# Substitutions in an antibody Fv against a Brevundimonas phospholipase

Target, a phospholipase from Brevundimonas (possibly one domain of it): MAKTIRIAAFGAAMLLAAPAFAQDGATADLVRCRATADDAARLACYDAAVTAFETARAQGEVVVLSRSEVAETQRRSFGFDLNVLNPFNGDDRPVELESLDGTLARARQAGGKWTVVLQDGSTWKQLDNATPYFRTAAGTPVHIRRATLGSYLMTIGGAAPLRVRRENP

Starting Fv, numbered sequentially along each chain: VH: EVQLLESGGGLVQPGGSLRLSCAASGFTFSDYTMAWVRQAPGKGLEWVSLLRKYGGKTYYADSVKGRFTISRDNSKNTLFLQMNRLRVEDTAVYFCVRELADGIFTFDLWGRGTLVTVSS VL: DIQMTQSPSTLSASVGDRVTMTCRASQTISIYLAWYQQKPGKAPKLLIYQASNLHSGIPSRFSGSGSGTEFTLTISSLQPDDVATYYCQQNYDSATFGLGTKVEIK

Predicted complex (target, then binder):
């Protein structure tokens, strides 16, 4: 298969077709196209750069996220054992939320164990034998924090904590 | 019939390495979180490392982080502790332990222990 | 870090006596405390989990109580088989053991 990309150097065109893609590399080509004085050459430069970017994204070599999308992903992944990289920190280790605040949608008890659904739709199941007393009314404040050994502690309405695990959506 | 049996302890010089094994029998090994707890001679108990069930995430006490590696082979019902860059302070009996139930972090099954002595 | 303080460090009593020992946490640990029994040369054995739940197969003379920062293990009528060191363990945040209470027969 033609894995090797030939880099052709032409006079006015600085378009680089490379086998390796990085997010900065793909967007750098678009920025470079702005420096092309000729309108037709600039259009051709943009067209090639956009094609390369779309190809890299389709192949999974580039992921584009806004800061708000990263924050939402961290919130949605809270309670699951997932690694979420934060490209805005310059560190390839995941940045994980320490805690999350929410509000109760409903809670039910079966077999002495609570199942708690928050207004955001997340479902949490009690793992321990704690017997907190709390109001089951919708809107009751709920706080969840990371705790020992990859576990989570939930407090509902300031009651004693429950050790919980997030259920799949 | 339900038991844990450690092996691989011994005498080692500071900076050396040992690999501990723990053979499990009489229960469905992969369904359980497993851990290592150690006890220095004449001292109390110290949690060392934990491996969540199904080969999940690993956790380490600060005193061993970066030097010890916990792992499991569910097909062989075996838990491991790789101990590198051993120090005199690592001298202890090492117990293989099973968590009572998911997320409780209380240990209901203990092996007999294996002695690790780190001495020059 | 949560520190666990057990008292007394050594306890002597006669067969048949009610024996009480305590475990104190440096901060609240709710109910997340376990008690273990260890005899010389043997592995620890779980007695009580989540402060007051008796583990399967443990004699009913053992009981645990407490929440927050102060916890008690009680042996209602001491037997010769109960000569051991007793450890508490918090599992609210990390896993920290106390230094133990050694129980002896007079």
């Amino acid at each position: 298969m033609a894995k090797t990309i030939r880099i052709a150097a032409f006079g006015a065109a600085m378009l680089l077709a490379a086998p390796a893609f990085a997010q900065d590399g793909a967007t750098a080509d678009l920025v470079r196209c702005r420096a092309t004085a000729d309108d037709a050459a600039r259009l051709a430069c943009y067209d090639a750069a956009v094609t390369a970017f779309e190809t890299a994204r389709a192949q999974g070599e580039v992921v584009v996220l806004s800061r708000s999308e990263v924050a939402e992903t961290q919130r949605r992944s809270f309670g699951f054992d997932l690694n979420v990289l934060n490209p805005f920190n310059g560190d390839d280790r995941p940045v994980e939320l320490e805690s999350l605040d929410g509000t109760l949608a409903r809670a039910r008890q079966a077999g002495g164990k609570w199942t708690v659904v928050l207004q955001d739709g997340s479902t949490w199941k009690q793992l321990d034998n704690a017997t907190p007393y709390f109001r089951t009314a919708a809107g009751t404040p709920v706080h969840i924090r990371r705790a020992t050994l990859g576990s989570y502690l939930m407090t509902i309405g300031g009651a004693a904590p429950l050790r919980v695990r997030r259920e799949n959506p | 019939e339900v038991q844990l049996l450690e092996s691989g302890g011994g005498l080692v010089q500071p900076g050396g390495s040992l690999r501990l094994s723990c053979a499990a029998s009489g229960f469905t090994f992969s369904d359980y979180t497993m851990a290592w707890v150690r006890q220095a001679p004449g001292k109390g108990l110290e949690w060392v490392s934990l491996l969540r069930k199904y080969g999940g995430k690993t956790y380490y006490a600060d005193s061993v982080k970066g030097r010890f590696t916990i792992s499991r082979d569910n097909s062989k019902n075996t838990l491991f502790l790789q101990m590198n860059r051993l120090r005199v302070e690592d001298t202890a009996v090492y117990f293989c332990v099973r968590e009572l139930a998911d997320g409780i972090f209380t240990f209901d099954l203990w092996g007999r222990g294996t002695l690790v002595t780190v001495s020059s | 870090d949560i520190q666990m303080t057990q008292s007394p460090s050594t306890l002597s009593a006669s067969v048949g006596d009610r024996v009480t020992m305590t475990c104190r946490a440096s901060q609240t640990i709710s109910i997340y405390l376990a008690w273990y029994q260890q005899k010389p040369g043997k592995a620890p054995k779980l007695l009580i989990y989540q402060a007051s739940n008796l583990h399967s197969g443990i004699p009913s003379r053992f009981s645990g109580s407490g929440s927050g920062t102060e916890f008690t293990l009680t042996i209602s009528s001491l037997q010769p088989d109960d000569v051991a060191t007793y450890y508490c363990q918090q599992n609210y945040d990390s896993a920290t053991f106390g230094l133990g209470t050694k129980v002896e027969i007079k």

All structures and changes in binding described here come from computation, not experiment.

## 1. Heavy-chain I104Q and light-chain Y32F

This mutant's predicted affinity is higher than that of the starting Fv. Light-chain Phe32 gives up the tyrosine's hydrogen bonds to target Asp128 and the backbone of Pro161 and Arg163, but rests against Asp128, Leu153 and Arg163, suggesting that the hydroxyl is dispensable. Heavy-chain Gln104 only grazes target Asp128, where isoleucine packed, while heavy-chain Arg52 gains a salt bridge to target Asp81. Neither substitution can be credited alone, and both enter the parent sequence, the best design so far.

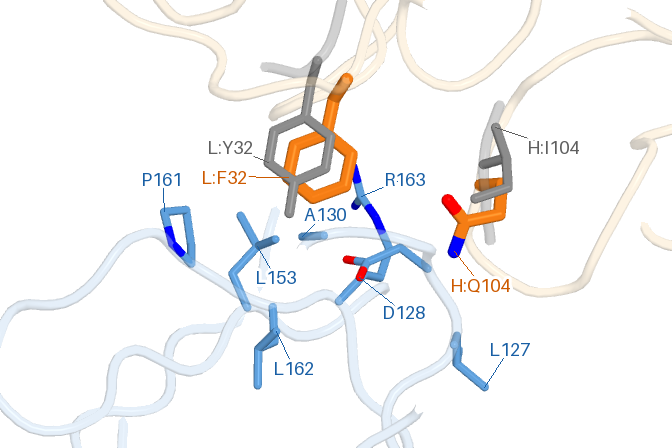
Light-chain Y32F and heavy-chain I104Q, with old side chains gray and new ones orange, near target Asp128, Leu153 and Arg163 in blue. Each close-up shows one of several predicted models, with close polar atoms joined by dashes; the description keeps to bonds found in a majority of the models.

## 2. Heavy-chain F105L and light-chain D93E

The modelled grip on the target is far looser than before, and no reliable pose emerges. In the parent sequence, heavy-chain Phe105 lies against target Leu149 and Ser151, while light-chain Asp93 pairs with target Arg145 and hydrogen-bonds to the Thr148 backbone. Removing the ring and lengthening the acid may disturb both sites at once.

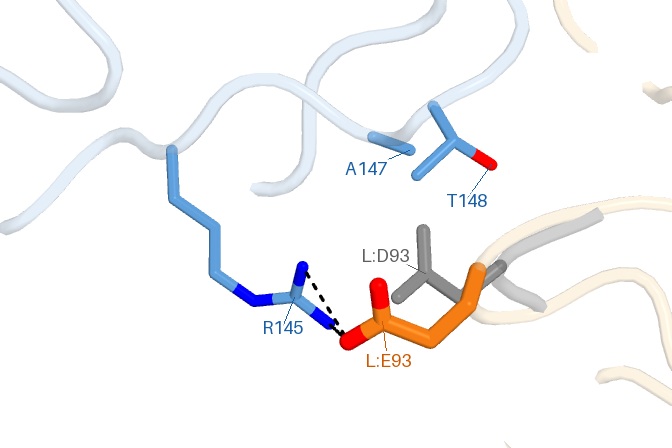
Light-chain D93E beside target Arg145, Ala147 and Thr148.

## 3. Heavy-chain G103W and light-chain I31Y

This mutant is predicted to bind much more weakly than the parent sequence and cannot be placed with confidence. Heavy-chain Gly103 normally makes a backbone hydrogen bond to target Arg163, and light-chain Ile31 contacts target Ala130. A large aromatic group may be too bulky for either spot.

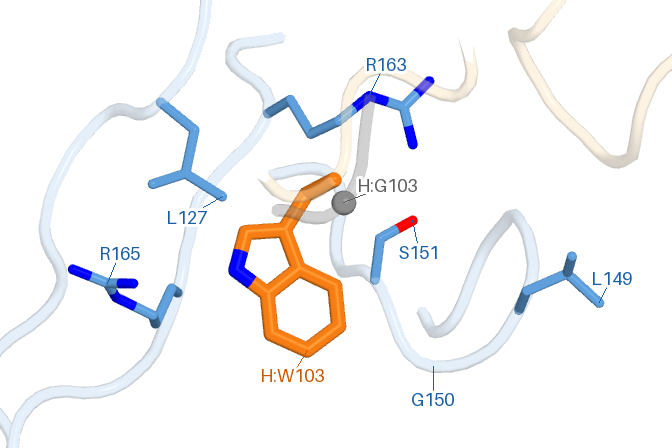
Heavy-chain G103W among target Leu127, Ser151, Arg163 and Arg165.

## 4. Heavy-chain R52N and light-chain S94T

The computed effect of this pair is to reduce binding sharply. In the parent sequence, heavy-chain Arg52 bridges to target Asp81 and hydrogen-bonds to the backbone of Leu149 and Gly150, whereas light-chain Ser94 hardly meets the target. Asparagine lacks arginine's charge and reach, a plausible cause, but without a trustworthy pose the threonine cannot be ruled out.

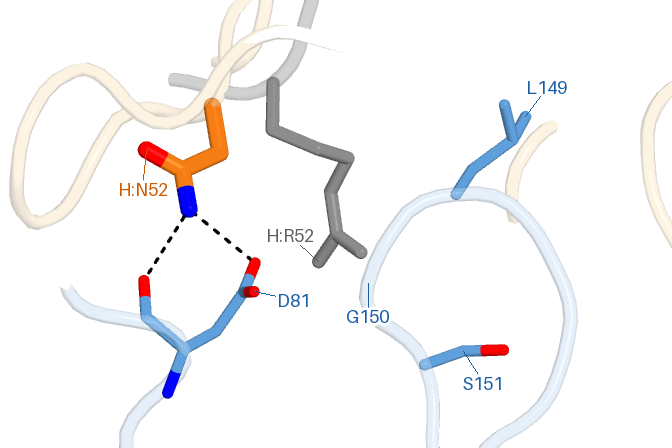
Heavy-chain R52N near target Asp81, Leu149 and Gly150.

## 5. Heavy-chain G55F and Q104L

In the model, this mutant engages the target less strongly than the parent sequence does. Heavy-chain Phe55 and Leu104 turn glancing contacts into packing against target Leu82 and Asp128, respectively. Light-chain Gln50 loses a hydrogen bond to target Asn129, but most contact changes look favorable and do not explain the decline.

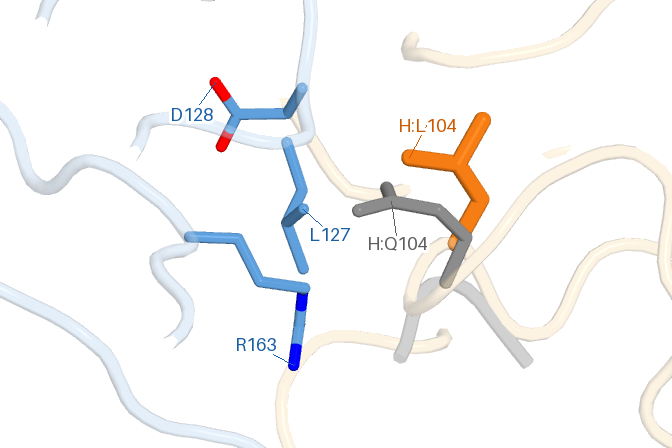
Heavy-chain Q104L beside target Leu127, Asp128 and Arg163.

## 6. Heavy-chain Q104D and light-chain D93E

As a result of these substitutions, predicted affinity falls steeply, leaving no dependable pose. Heavy-chain Gln104 sits near target Asp128, so an acid there could be repelled. The longer light-chain Glu93 may also fit target Arg145 and Thr148 less well than aspartate does.

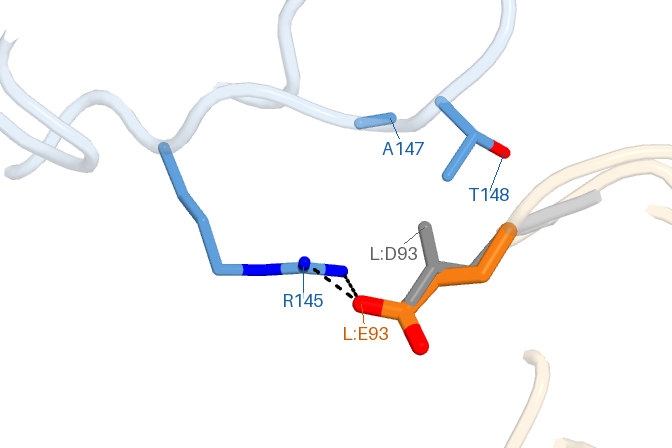
Light-chain D93E with target Arg145, Ala147 and Thr148.

## 7. Heavy-chain K57S and light-chain F32I

Computed affinity is far lower than that of the parent sequence. Heavy-chain Ser57 trades lysine's salt bridge with target Glu96 for a hydrogen bond to Asp81, and heavy-chain Arg52 loses its bridge to that aspartate. Light-chain Ile32 scarcely reaches target Asp128, Leu153 and Arg163, which the flat ring covered. Lost charge pairing and lost packing may both contribute.

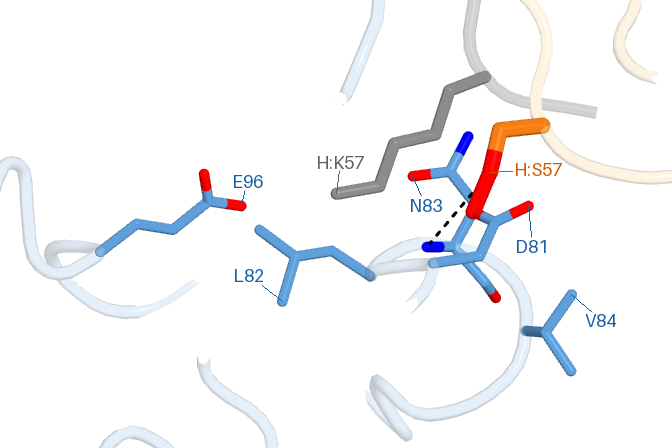
Heavy-chain K57S near target Asp81 and Glu96.

## 8. Heavy-chain G55N and light-chain A95I

The predicted grip is tighter than before. Where glycine only brushed target Leu82, heavy-chain Asn55 leans on target Asp81 and hydrogen-bonds to its backbone. Light-chain Ile95 makes hydrophobic contact with target Leu149, which alanine hardly reached. Each side chain appears to fill spare room with suitable chemistry, and both join the parent sequence.

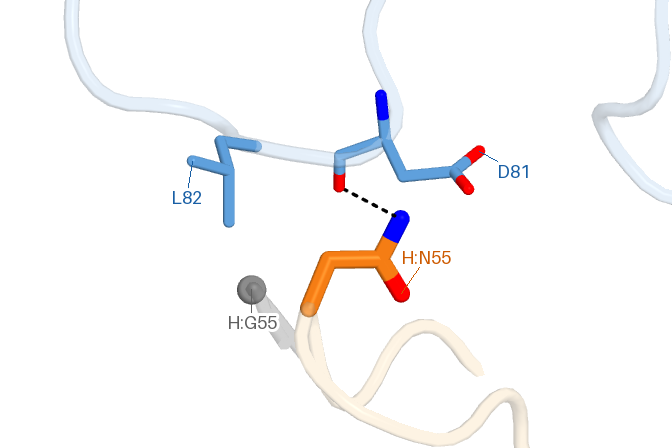
Heavy-chain G55N beside target Asp81 and Leu82.

## 9. Light-chain Y92H and S94G

This mutant is expected to bind far more weakly than the parent sequence. Light-chain His92 keeps target Leu153 and adds a backbone hydrogen bond to Arg163, but leaves Arg145 and Pro161. Light-chain Gly94 swaps packing against target Thr148 for a backbone hydrogen bond. The pose also shifts, costing light-chain Phe32 and Gln50 contacts with target Arg163 and Asn129, so the damage may extend beyond the substituted loop.

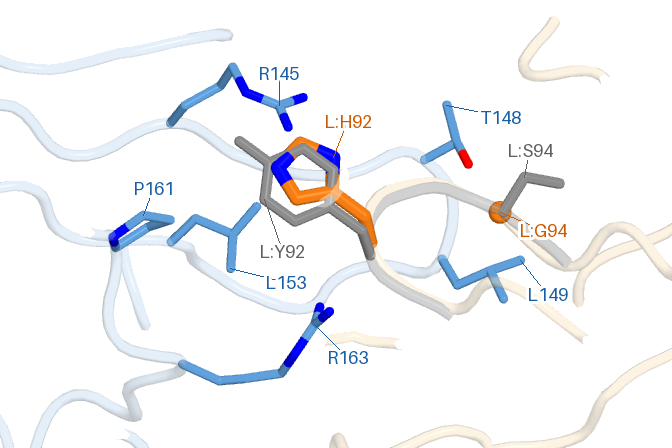
Light-chain Y92H and S94G near target Arg145, Thr148, Leu153 and Arg163.

## 10. Heavy-chain D102E and light-chain D93R

The predicted effect is a large loss of binding, with no credible pose. In the parent sequence, heavy-chain Asp102 and light-chain Asp93 form salt bridges with target Arg165 and Arg145, respectively. Glutamate preserves the first charge, but arginine reverses the second and probably repels its former partner.

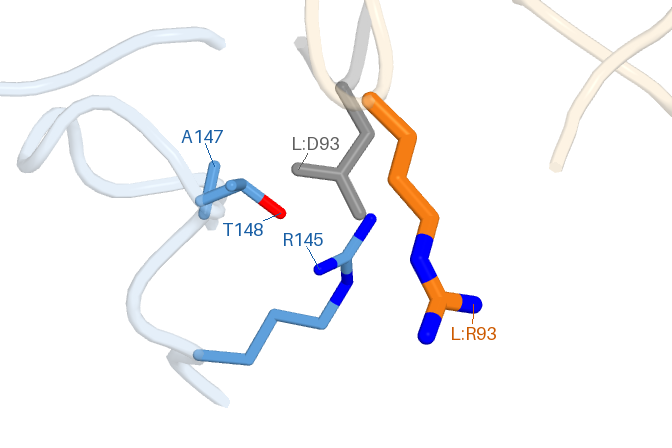
Light-chain D93R, laid onto the parent sequence's pose, with target Arg145, Ala147 and Thr148.

## 11. Heavy-chain D102E and light-chain D93G

As modelled, this mutant engages the target much less strongly than the parent sequence, and its placement is uncertain. Light-chain Gly93 brings no repulsion, but has no side chain to offer target Arg145 or Thr148. Losing the acid may be enough, although heavy-chain D102E, shared with the previous mutant, could also be responsible.

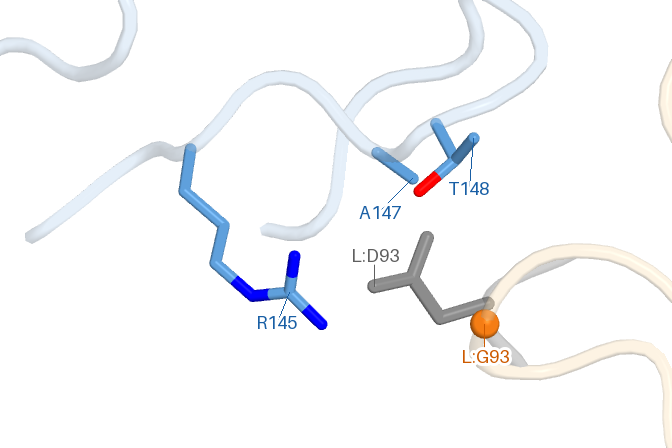
Light-chain D93G, laid onto the parent sequence's pose, with target Arg145, Ala147 and Thr148.

## 12. Heavy-chain D102L and light-chain N91D

With these substitutions, computed affinity decreases. Heavy-chain Leu102 forfeits the salt bridge to target Arg165 and merely skims Leu127. Light-chain Asp91 keeps the backbone hydrogen bond that asparagine made to target Arg163, so the missing bridge is the likelier explanation.

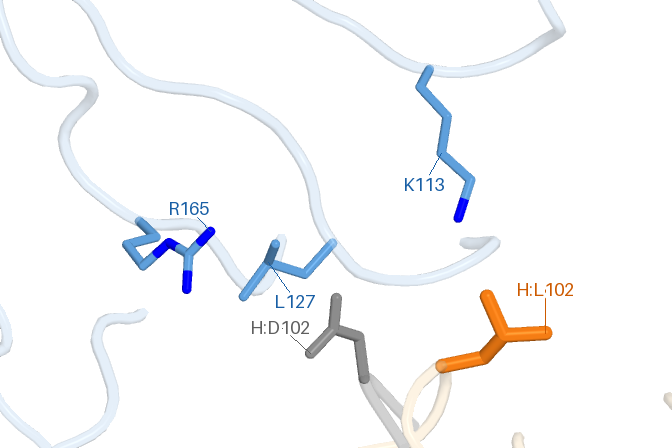
Heavy-chain D102L near target Lys113, Leu127 and Arg165.

## 13. Heavy-chain G103N and light-chain Y92L

Predicted affinity is higher than that of the parent sequence. Heavy-chain Gly103 has no stable contact at this stage, whereas asparagine nestles against target Leu127 and Ser151 and makes a backbone hydrogen bond to Arg163. Light-chain Leu92 leaves target Arg145 and Pro161, retains Leu153 and also bonds to Arg163 through its backbone. Histidine made the same contacts in mutant 9, so these alone cannot explain the gain. Both substitutions are carried forward.

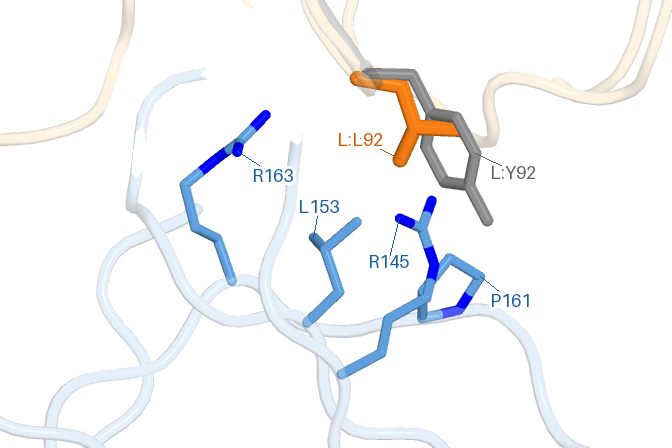
Light-chain Y92L among target Arg145, Leu153, Pro161 and Arg163.

## 14. Light-chain D93E and S94G

The modelled grip is looser than before. Light-chain Glu93 retains the salt bridge to target Arg145 but loses aspartate's contact with Ala147 and its hydrogen bonds to Thr148. Light-chain Gly94 again replaces packing against target Thr148 with a backbone hydrogen bond. This part of the target seems to need a close fit as well as the matching charge.

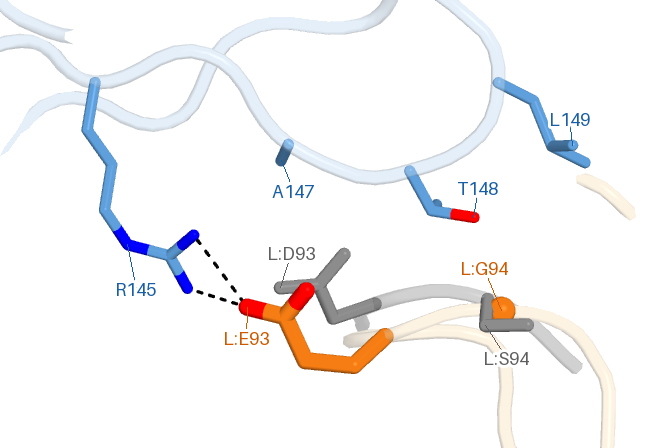
Light-chain D93E and S94G beside target Arg145, Ala147 and Thr148.

## 15. Heavy-chain F105L and light-chain S94G

The expected effect, relative to the parent sequence, is to reduce binding. Heavy-chain Leu105 still meets target Leu149 but lacks the ring's reach to Ser151 and Arg163. Light-chain Gly94 makes the same exchange at target Thr148 as before. Reduced packing at either site could account for the decline.

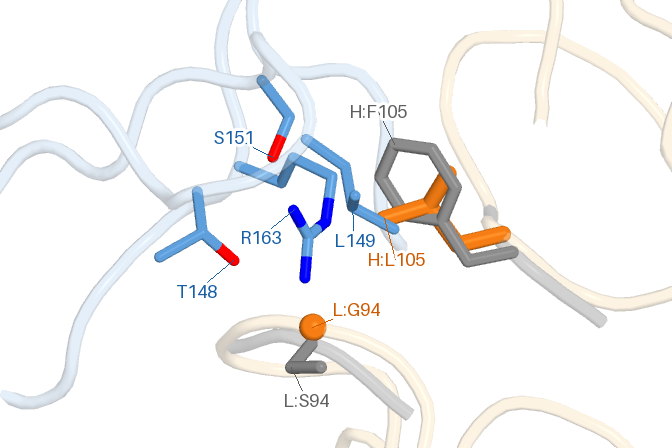
Heavy-chain F105L and light-chain S94G near target Thr148, Leu149, Ser151 and Arg163.

## What the target wants from a binder

The best design is mutant 13, carrying heavy-chain G55N, G103N and I104Q with light-chain Y32F, Y92L and A95I. Its predicted binding is far better than that of the starting Fv, and its interface is modelled with moderate confidence.

Final Fv: VH: EVQLLESGGGLVQPGGSLRLSCAASGFTFSDYTMAWVRQAPGKGLEWVSLLRKYNGKTYYADSVKGRFTISRDNSKNTLFLQMNRLRVEDTAVYFCVRELADNQFTFDLWGRGTLVTVSS VL: DIQMTQSPSTLSASVGDRVTMTCRASQTISIFLAWYQQKPGKAPKLLIYQASNLHSGIPSRFSGSGSGTEFTLTISSLQPDDVATYYCQQNLDSITFGLGTKVEIK

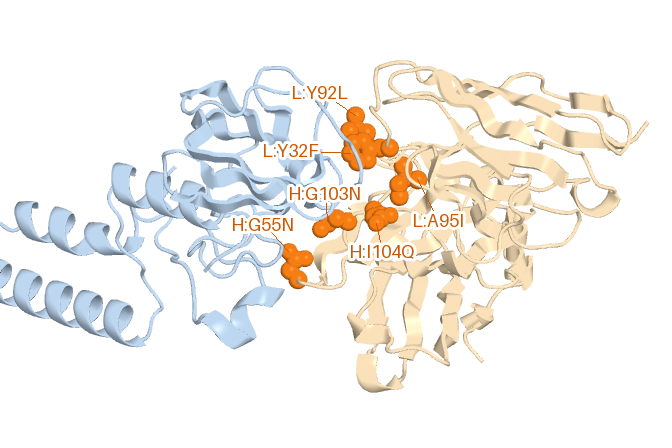
The final complex, with the target pale blue, the binder pale orange and side chains that differ from the start as orange spheres.

The predictions favor complementary charges: aspartates at light-chain 93 and heavy-chain 102 for target Arg145 and Arg165, and heavy-chain Arg52 for target Asp81. They also favor hydrophobic cover for target Leu149, supplied by heavy-chain Trp47, Tyr59 and Phe105 and light-chain Ile95. Target Arg163 suits aromatic rings at heavy-chain 105 and light-chain 32, with backbone hydrogen bonds from heavy-chain 103 and light-chain 91 and 92. Modest, neutral amides at heavy-chain 55, 103 and 104 accompany the gains, as does light-chain Leu92 against target Leu153.

The predictions disfavor replacing those charged residues, even aspartate with glutamate, and exchanging either phenylalanine for an aliphatic side chain. They also disfavor bulky aromatics at heavy-chain 55 or 103, an acid at heavy-chain 104 and glycine at light-chain 94. Because every mutant carries two substitutions, each single-position preference remains an inference.